The target is a Ref family protein from Endozoicomonas.

Target sequence: MKRQQYKNLAASIGCLACEKMNMPGTPAQLHHPRAGQGMAQRASDYDVIPLCREHHQGSVLSVHMTPVEFKFLFGTEQQLSDETRQRVADLKQQSIGGSYD

Starting minibinder: DRERILYRLAELTVRSVERVLRRRRDGTASEEEVEATFRRALARFDLGLHVLATGPSTRRALRDHRRGRRAVARAWA

Computed backbone of the complex, before any changes:
Amino acid sequence: MKRQQYKNLAASIGCLACEKMNMPGTPAQLHHPRAGQGMAQRASDYDVIPLCREHHQGSVLSVHMTPVEFKFLFGTEQQLSDETRQRVADLKQQSIGGSYD
Amino acid sequence: DRERILYRLAELTVRSVERVLRRRRDGTASEEEVEATFRRALARFDLGLHVLATGPSTRRALRDHRRGRRAVARAWA
Repeated sequence: MKRQQYKNLAASIGCLACEKMNMPGTPAQLHHPRAGQGMAQRASDYDVIPLCREHHQGSVLSVHMTPVEFKFLFGTEQQLSDETRQRVADLKQQSIGGSYD
Repeated sequence: DRERILYRLAELTVRSVERVLRRRRDGTASEEEVEATFRRALARFDLGLHVLATGPSTRRALRDHRRGRRAVARAWA
């Protein structure tokens, strides 16, 4: 899967944190764990986590401003990145007709 | 320190509600912004109560967080 297709599908999930709070469908930004590290930056496009502005950078509960609280409530960045990859794989499977009920 | 984390989140959550109410009184927050802030605040308390109910926690922590949620709900009304 190409990087841009992956990022588009990841963003289409919406904010994972809002979803875990039973508020699904909140528009998401793409959070890059360890952003800004050259070649690691391109590889990190497959590690992105979809988060709304509030949960990305907000002052109350966000991966950036309150990382300890965020990790406790929503999981580690590795866990969320893995969940995102699984969700993107599921979306791709569905778009090629993998599930009929 | 699960309980300490949840008490800190509850504190920050209440502060955010107090801030949006001040901004509404001052005319710098819309009714949509007030509603969104309260919805998030109640969702955060519900998440914290779920964490307290499904793992080790003191009865005091459960009571305090239930009380906090009720206070936010009453302030929204």

All structures and binding changes here come from computational prediction, and none has been observed experimentally.

Problem: What happens if we change the binder's serine 16 to tyrosine and arginine 39 to glutamine?

Solution: This variant is expected to be a much weaker binder. Ser16 and Arg39 only graze the target's Val60 and Met23, respectively, yet after the changes no reliable bound arrangement emerges. The bulky tyrosine may not fit, but either change could be responsible. We keep the starting design.

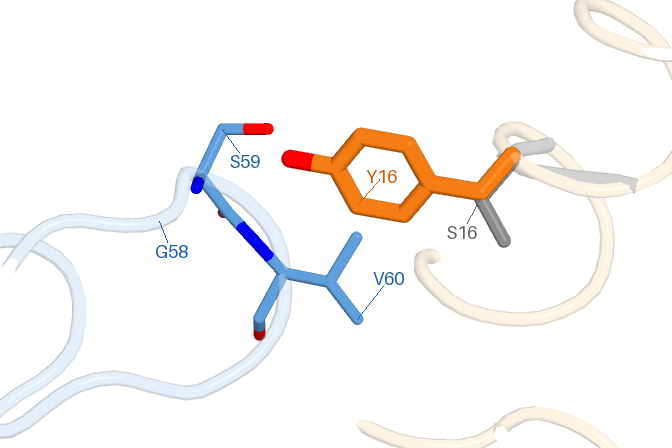
Serine 16 to tyrosine, overlaid on the earlier pose near target Gly58, Ser59 and Val60, with the old side chain gray, the new one orange and target residues blue. Throughout, dashed lines are the polar contacts of just the one model drawn; the description keeps to bonds found in a majority of the models.

Problem: How does changing leucine 9 to isoleucine, in the binder's first helix, affect the design?

Solution: It is predicted to be helpful. Both side chains rest against the target's Leu61, Glu69 and Leu73, but the binder's Arg44 now gains hydrogen bonds to target His55 and the Val60 backbone. Isoleucine branches closer to the backbone, and that shape may seat the helices better. This variant becomes the current lead.

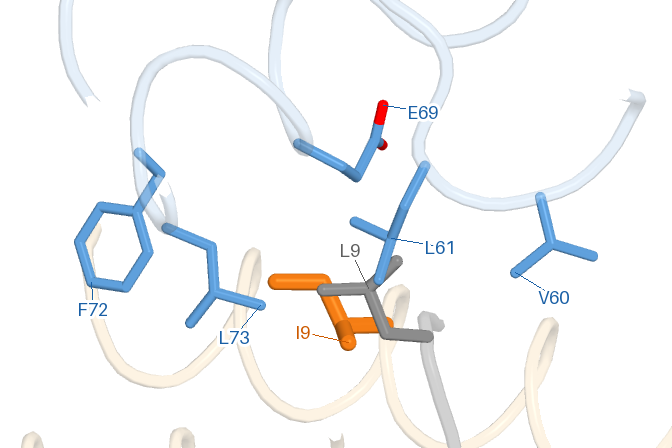
Leucine 9 to isoleucine, among target Val60, Leu61, Glu69, Phe72 and Leu73.

Problem: What about changing aspartate 1 to methionine, at the start of the binder chain?

Solution: The change is expected to hurt. Neither residue makes a lasting target contact, although binder Ile5 loses its contact with target Val68. Aspartate often stabilizes the start of a helix, which may matter here, but the contacts do not establish a cause. Asp1 stays.

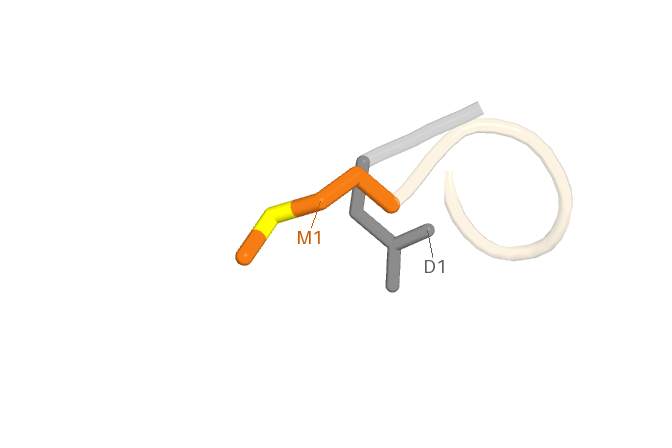
Aspartate 1 to methionine, with no target residue near enough to show.

Problem: Suppose we change arginine 2 to leucine in the first helix. What follows?

Solution: The change is predicted to be very harmful. Leucine lies against the target's Phe72, as arginine does, while binder Ile5 again parts from target Val68. An arginine can pair favorably with an aromatic ring while keeping its charge in water, and leucine may be a poor substitute. The current lead keeps Arg2.

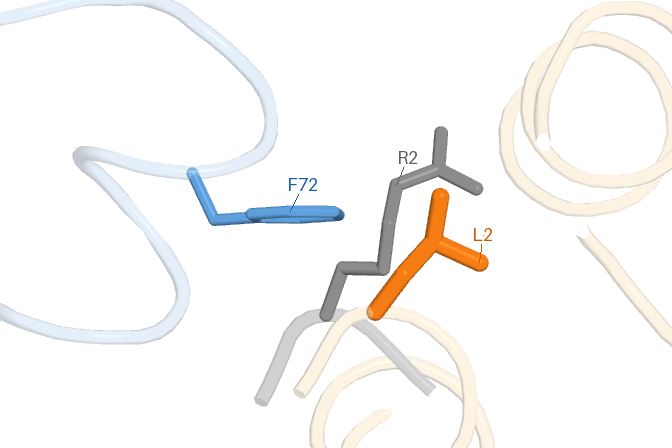
Arginine 2 to leucine, beside target Phe72.

Problem: What do we get by changing the binder's serine 16 to glycine and leucine 47 to glutamate?

Solution: We expect a far weaker binder and discard it. Ser16 just brushes target Val60, whereas Leu47, in the second helix, nestles against target Leu73 and Phe74. The variant has no dependable docked position. Burying a charge in that oily patch is probably costly, though glycine could also loosen the first helix.

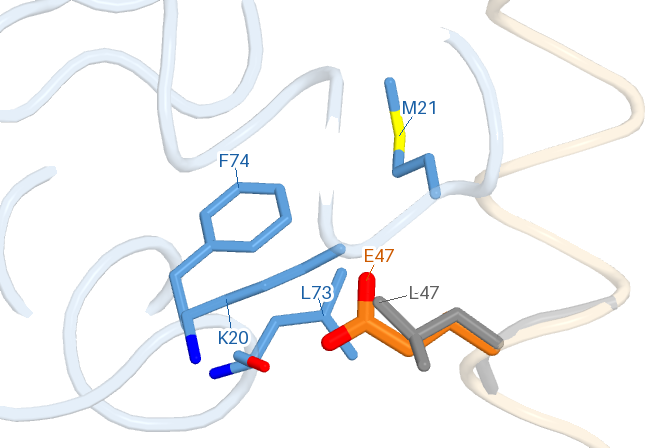
Leucine 47 to glutamate, overlaid on the earlier pose near target Lys20, Met21, Leu73 and Phe74.

Problem: How does the binder respond to changing arginine 15 to lysine and arginine 39 to alanine?

Solution: The pair is predicted to be harmless, with no real gain. Position 15 has no persistent target contact with either residue, and position 39 only skims target Met23 before and after. Neither arginine seems essential, and the current lead is unchanged.

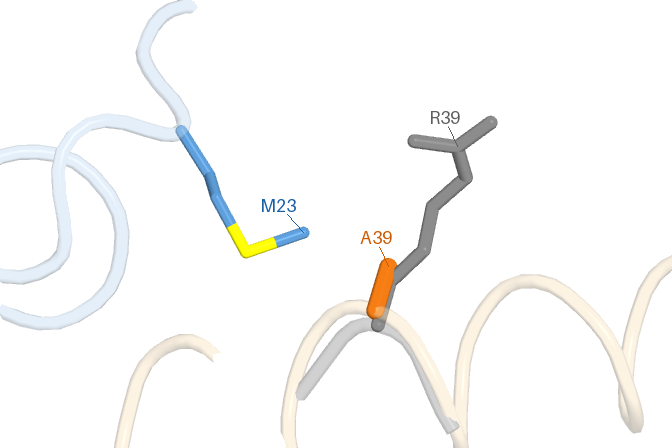
Arginine 39 to alanine, near target Met23.

Problem: What if we change arginine 40 to leucine and valine 51 to lysine, both in the second helix?

Solution: Together they are expected to hurt, so neither is kept. Position 40 trades the target's Met23 and Glu54 for Met21. Lys51 retains valine's contact with target Phe72, adds Leu73 and hydrogen-bonds to the Phe72 backbone. However, binder Ile9 loses target Leu61, and binder Arg44 loses both hydrogen bonds. The new contacts apparently cannot offset these losses.

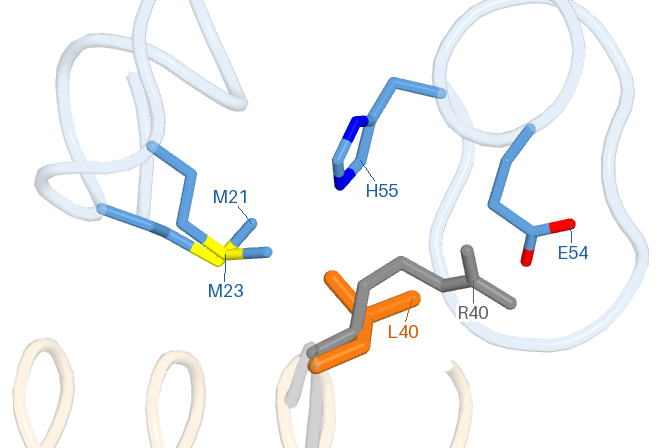
Arginine 40 to leucine, near target Met21, Met23, Glu54 and His55.

Problem: Does changing glycine 68 to alanine, in the binder's third helix, make a difference?

Solution: It is expected neither to help nor to hurt. Alanine generally suits a helix better than glycine, but neither residue engages the target here. The current lead retains Gly68.

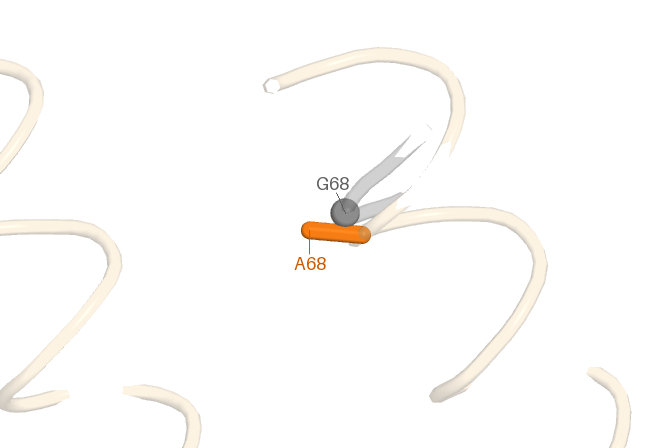
Glycine 68 to alanine, with no target residue within drawing range.

Problem: What comes of changing the binder's isoleucine 9 to tryptophan?

Solution: This is predicted to be highly harmful. Tryptophan keeps the target's Leu61 and Leu73 and exchanges Glu69 for Phe74. Meanwhile, binder Arg44 loses both its packing and its backbone hydrogen bond with target Val60. The large ring probably disturbs the fit of the neighboring helix. Ile9 stays.

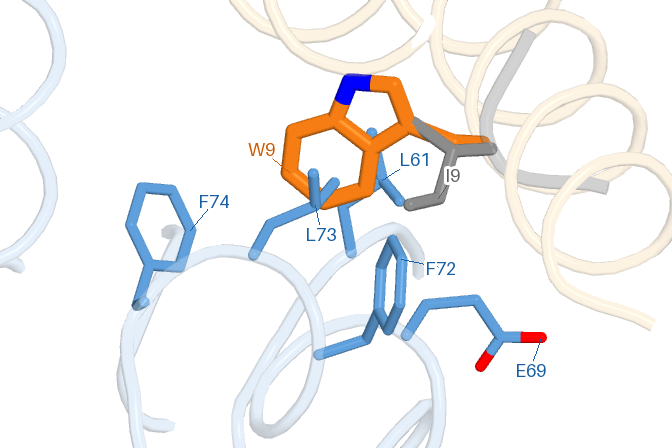
Isoleucine 9 to tryptophan, among target Leu61, Glu69, Phe72, Leu73 and Phe74.

Problem: How does the second helix take a change of alanine 43 to glycine?

Solution: The change is predicted to be harmless, though it is not adopted. Alanine's contact with target Met21 fades to a light touch. Binder Arg44 lets go of target Val60, hydrogen bond included, while binder Ser16 settles against that valine, perhaps compensating. Losing this one hydrogen bond is therefore not always costly in the predictions.

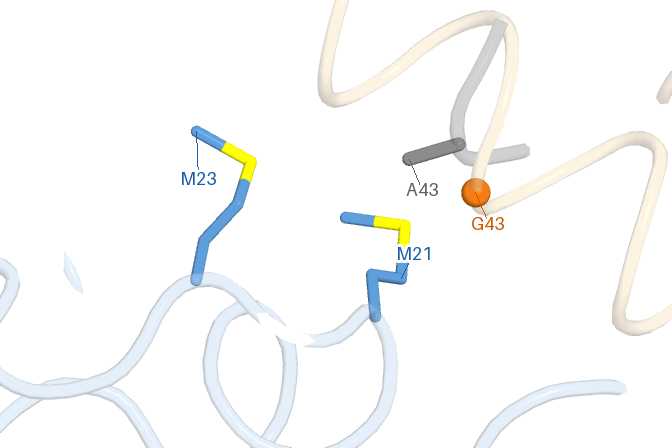
Alanine 43 to glycine, beside target Met21 and Met23.

Problem: What results from changing the binder's arginine 8 to glutamine and arginine 40 to methionine?

Solution: A weaker binder is expected, and the current lead stands. Gln8 still lies against target Glu69, but without a positive charge. Position 40 shifts from the target's Met23 and Glu54 to Met21 and His55, and binder Arg44 loses both hydrogen bonds. Those bonds vanish with both leucine and methionine at 40, hinting that Arg40 supports them, although neither change is tested alone.

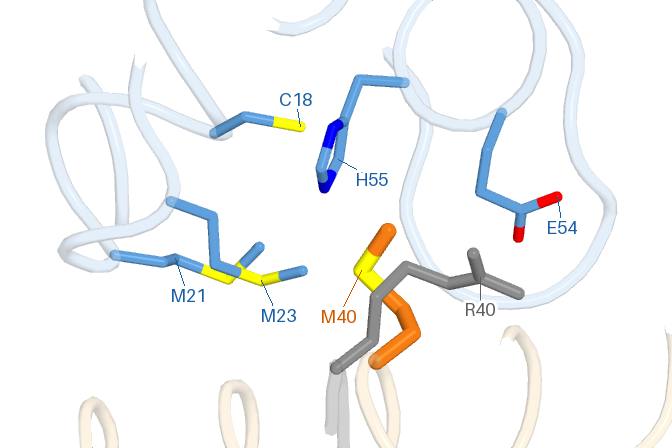
Arginine 40 to methionine, near target Cys18, Met21, Met23, Glu54 and His55.

Problem: What if we change arginine 8 to lysine and isoleucine 9 to valine, side by side in the first helix?

Solution: This variant is expected to be a stronger binder. Lys8 keeps arginine's packing against target Glu69 and adds a salt bridge to it. Val9 holds the target's Leu61 and Glu69 but gives up Leu73, which binder Leu6 now reaches. The charge pair, the repacking or both could account for the gain. Both changes pass into the current lead.

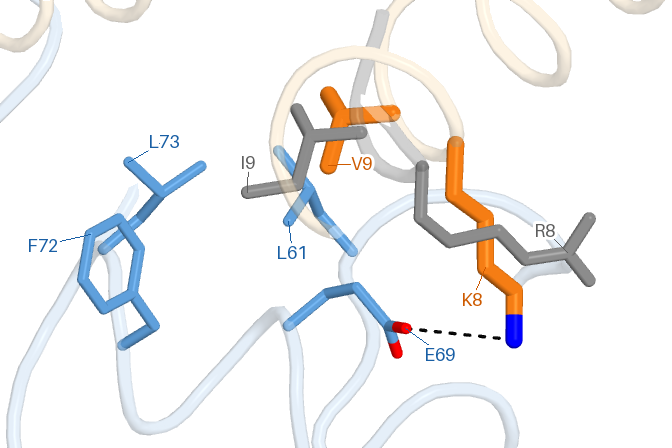
Arginine 8 to lysine and isoleucine 9 to valine, near target Leu61, Glu69, Phe72 and Leu73.

Problem: How do we fare by changing the binder's isoleucine 5 to tyrosine and alanine 43 to valine?

Solution: The pair is expected to hurt badly and is dropped. In the current lead, Ile5 fits against the target's Val68, Glu69 and Phe72, and Ala43 against Met21 and Met23. With the larger side chains, no trustworthy complex is predicted. Crowding at either site is a plausible cause.

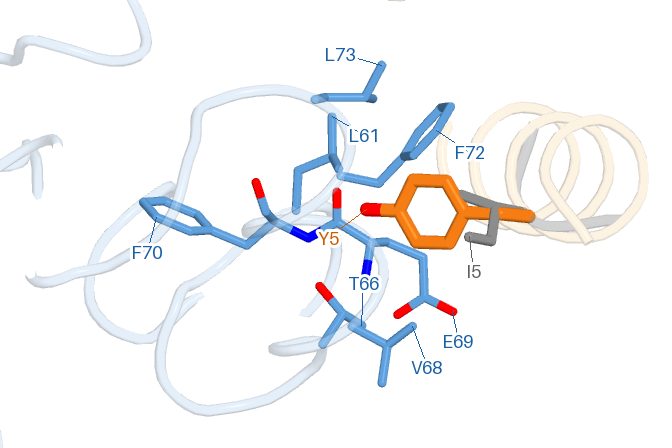
Isoleucine 5 to tyrosine, overlaid on the earlier pose near target residues including Val68, Glu69 and Phe72.

Problem: What is the effect of changing the binder's arginine 19 to leucine and leucine 47 to serine?

Solution: We expect a much weaker binder, so both are set aside. Position 19 loses only a glancing contact with target Ser59. Leu47 covers the target's Met21, Leu73 and Phe74, whereas serine scarcely reaches Met21. Binder Leu6 also loses target Leu73, and binder Lys8 loses its salt bridge. Leaving the hydrophobic patch uncovered is the likelier cause, though the two changes are not separated.

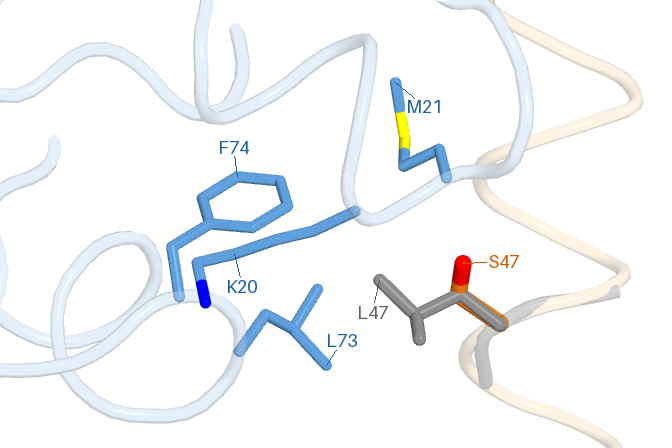
Leucine 47 to serine, near target Lys20, Met21, Leu73 and Phe74.

Problem: What does changing leucine 6 to phenylalanine do in the first helix?

Solution: It is predicted to be very harmful. Phenylalanine still meets target Leu73, but binder Lys8 loses target Glu69, including the salt bridge, and binder Val9 loses target Leu61. The rigid ring may push the helix out of place. We keep Leu6.

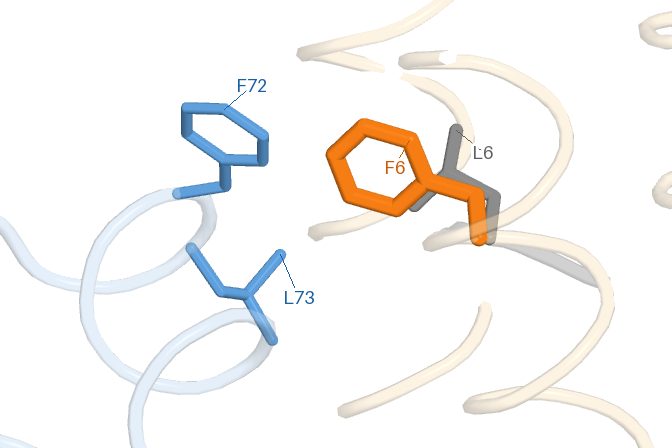
Leucine 6 to phenylalanine, beside target Phe72 and Leu73.

Problem: What happens on changing valine 9 to leucine, the binder's original residue there?

Solution: The change is expected to hurt greatly. Leucine keeps target Leu61 but loses Glu69. Binder Leu6 loses target Leu73, and binder Arg44 loses both hydrogen bonds. Leucine now compares poorly with both isoleucine and valine, suggesting that this site prefers branching next to the backbone. Val9 stays.

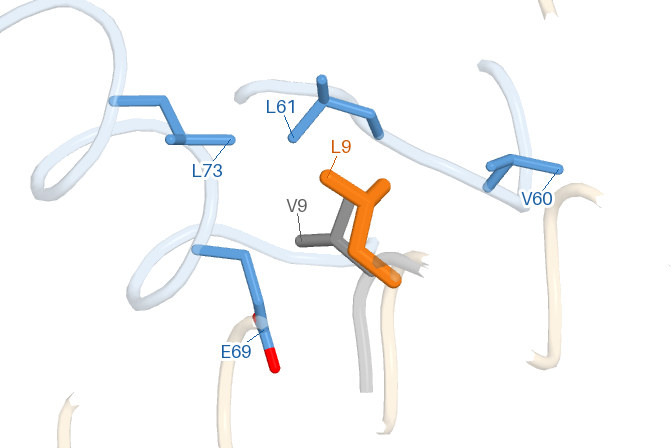
Valine 9 to leucine, among target Val60, Leu61, Glu69 and Leu73.

The best design overall differs from the start by arginine 8 to lysine and leucine 9 to valine. It has a confidently modelled interface and is expected to be a much stronger binder.

Its sequence is: DRERILYKVAELTVRSVERVLRRRRDGTASEEEVEATFRRALARFDLGLHVLATGPSTRRALRDHRRGRRAVARAWA

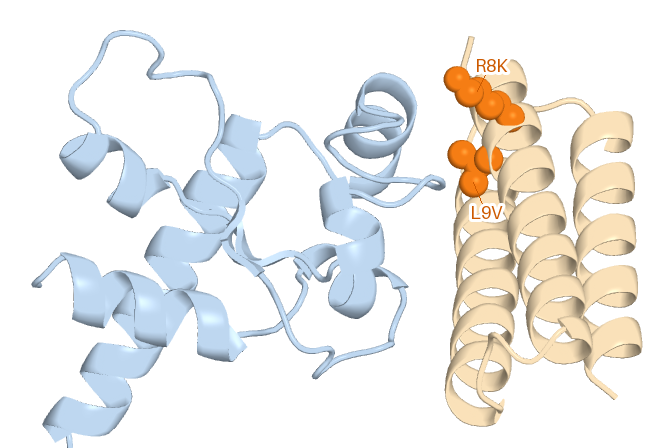
The final complex, with the target pale blue, the binder pale orange and the side chains that differ from the start as orange spheres.

For this target, the predictions favor two helices covering a mostly hydrophobic surface with closely fitted side chains. The first needs a compact, beta-branched residue at position 9 against target Leu61 and Glu69. Around it, the favored set is Arg2 on target Phe72, Ile5 on Val68, Glu69 and Phe72, Leu6 on Leu73, and a positive Lys8 paired with Glu69.

On the second helix, the predictions favor a hydrophobic Leu47 over target Met21, Leu73 and Phe74, and a small residue at 43 beside Met21. They also favor keeping Arg40 near target Glu54, and Arg44 hydrogen-bonded to target His55 and the Val60 backbone.

Avoid aromatic bulk at binder positions 6 and 9, leucine at 2 and 9, and methionine in place of Asp1. On the less certain evidence of paired changes, also avoid tyrosine at 5 or 16, polar residues at 47 and hydrophobic replacements for Arg40.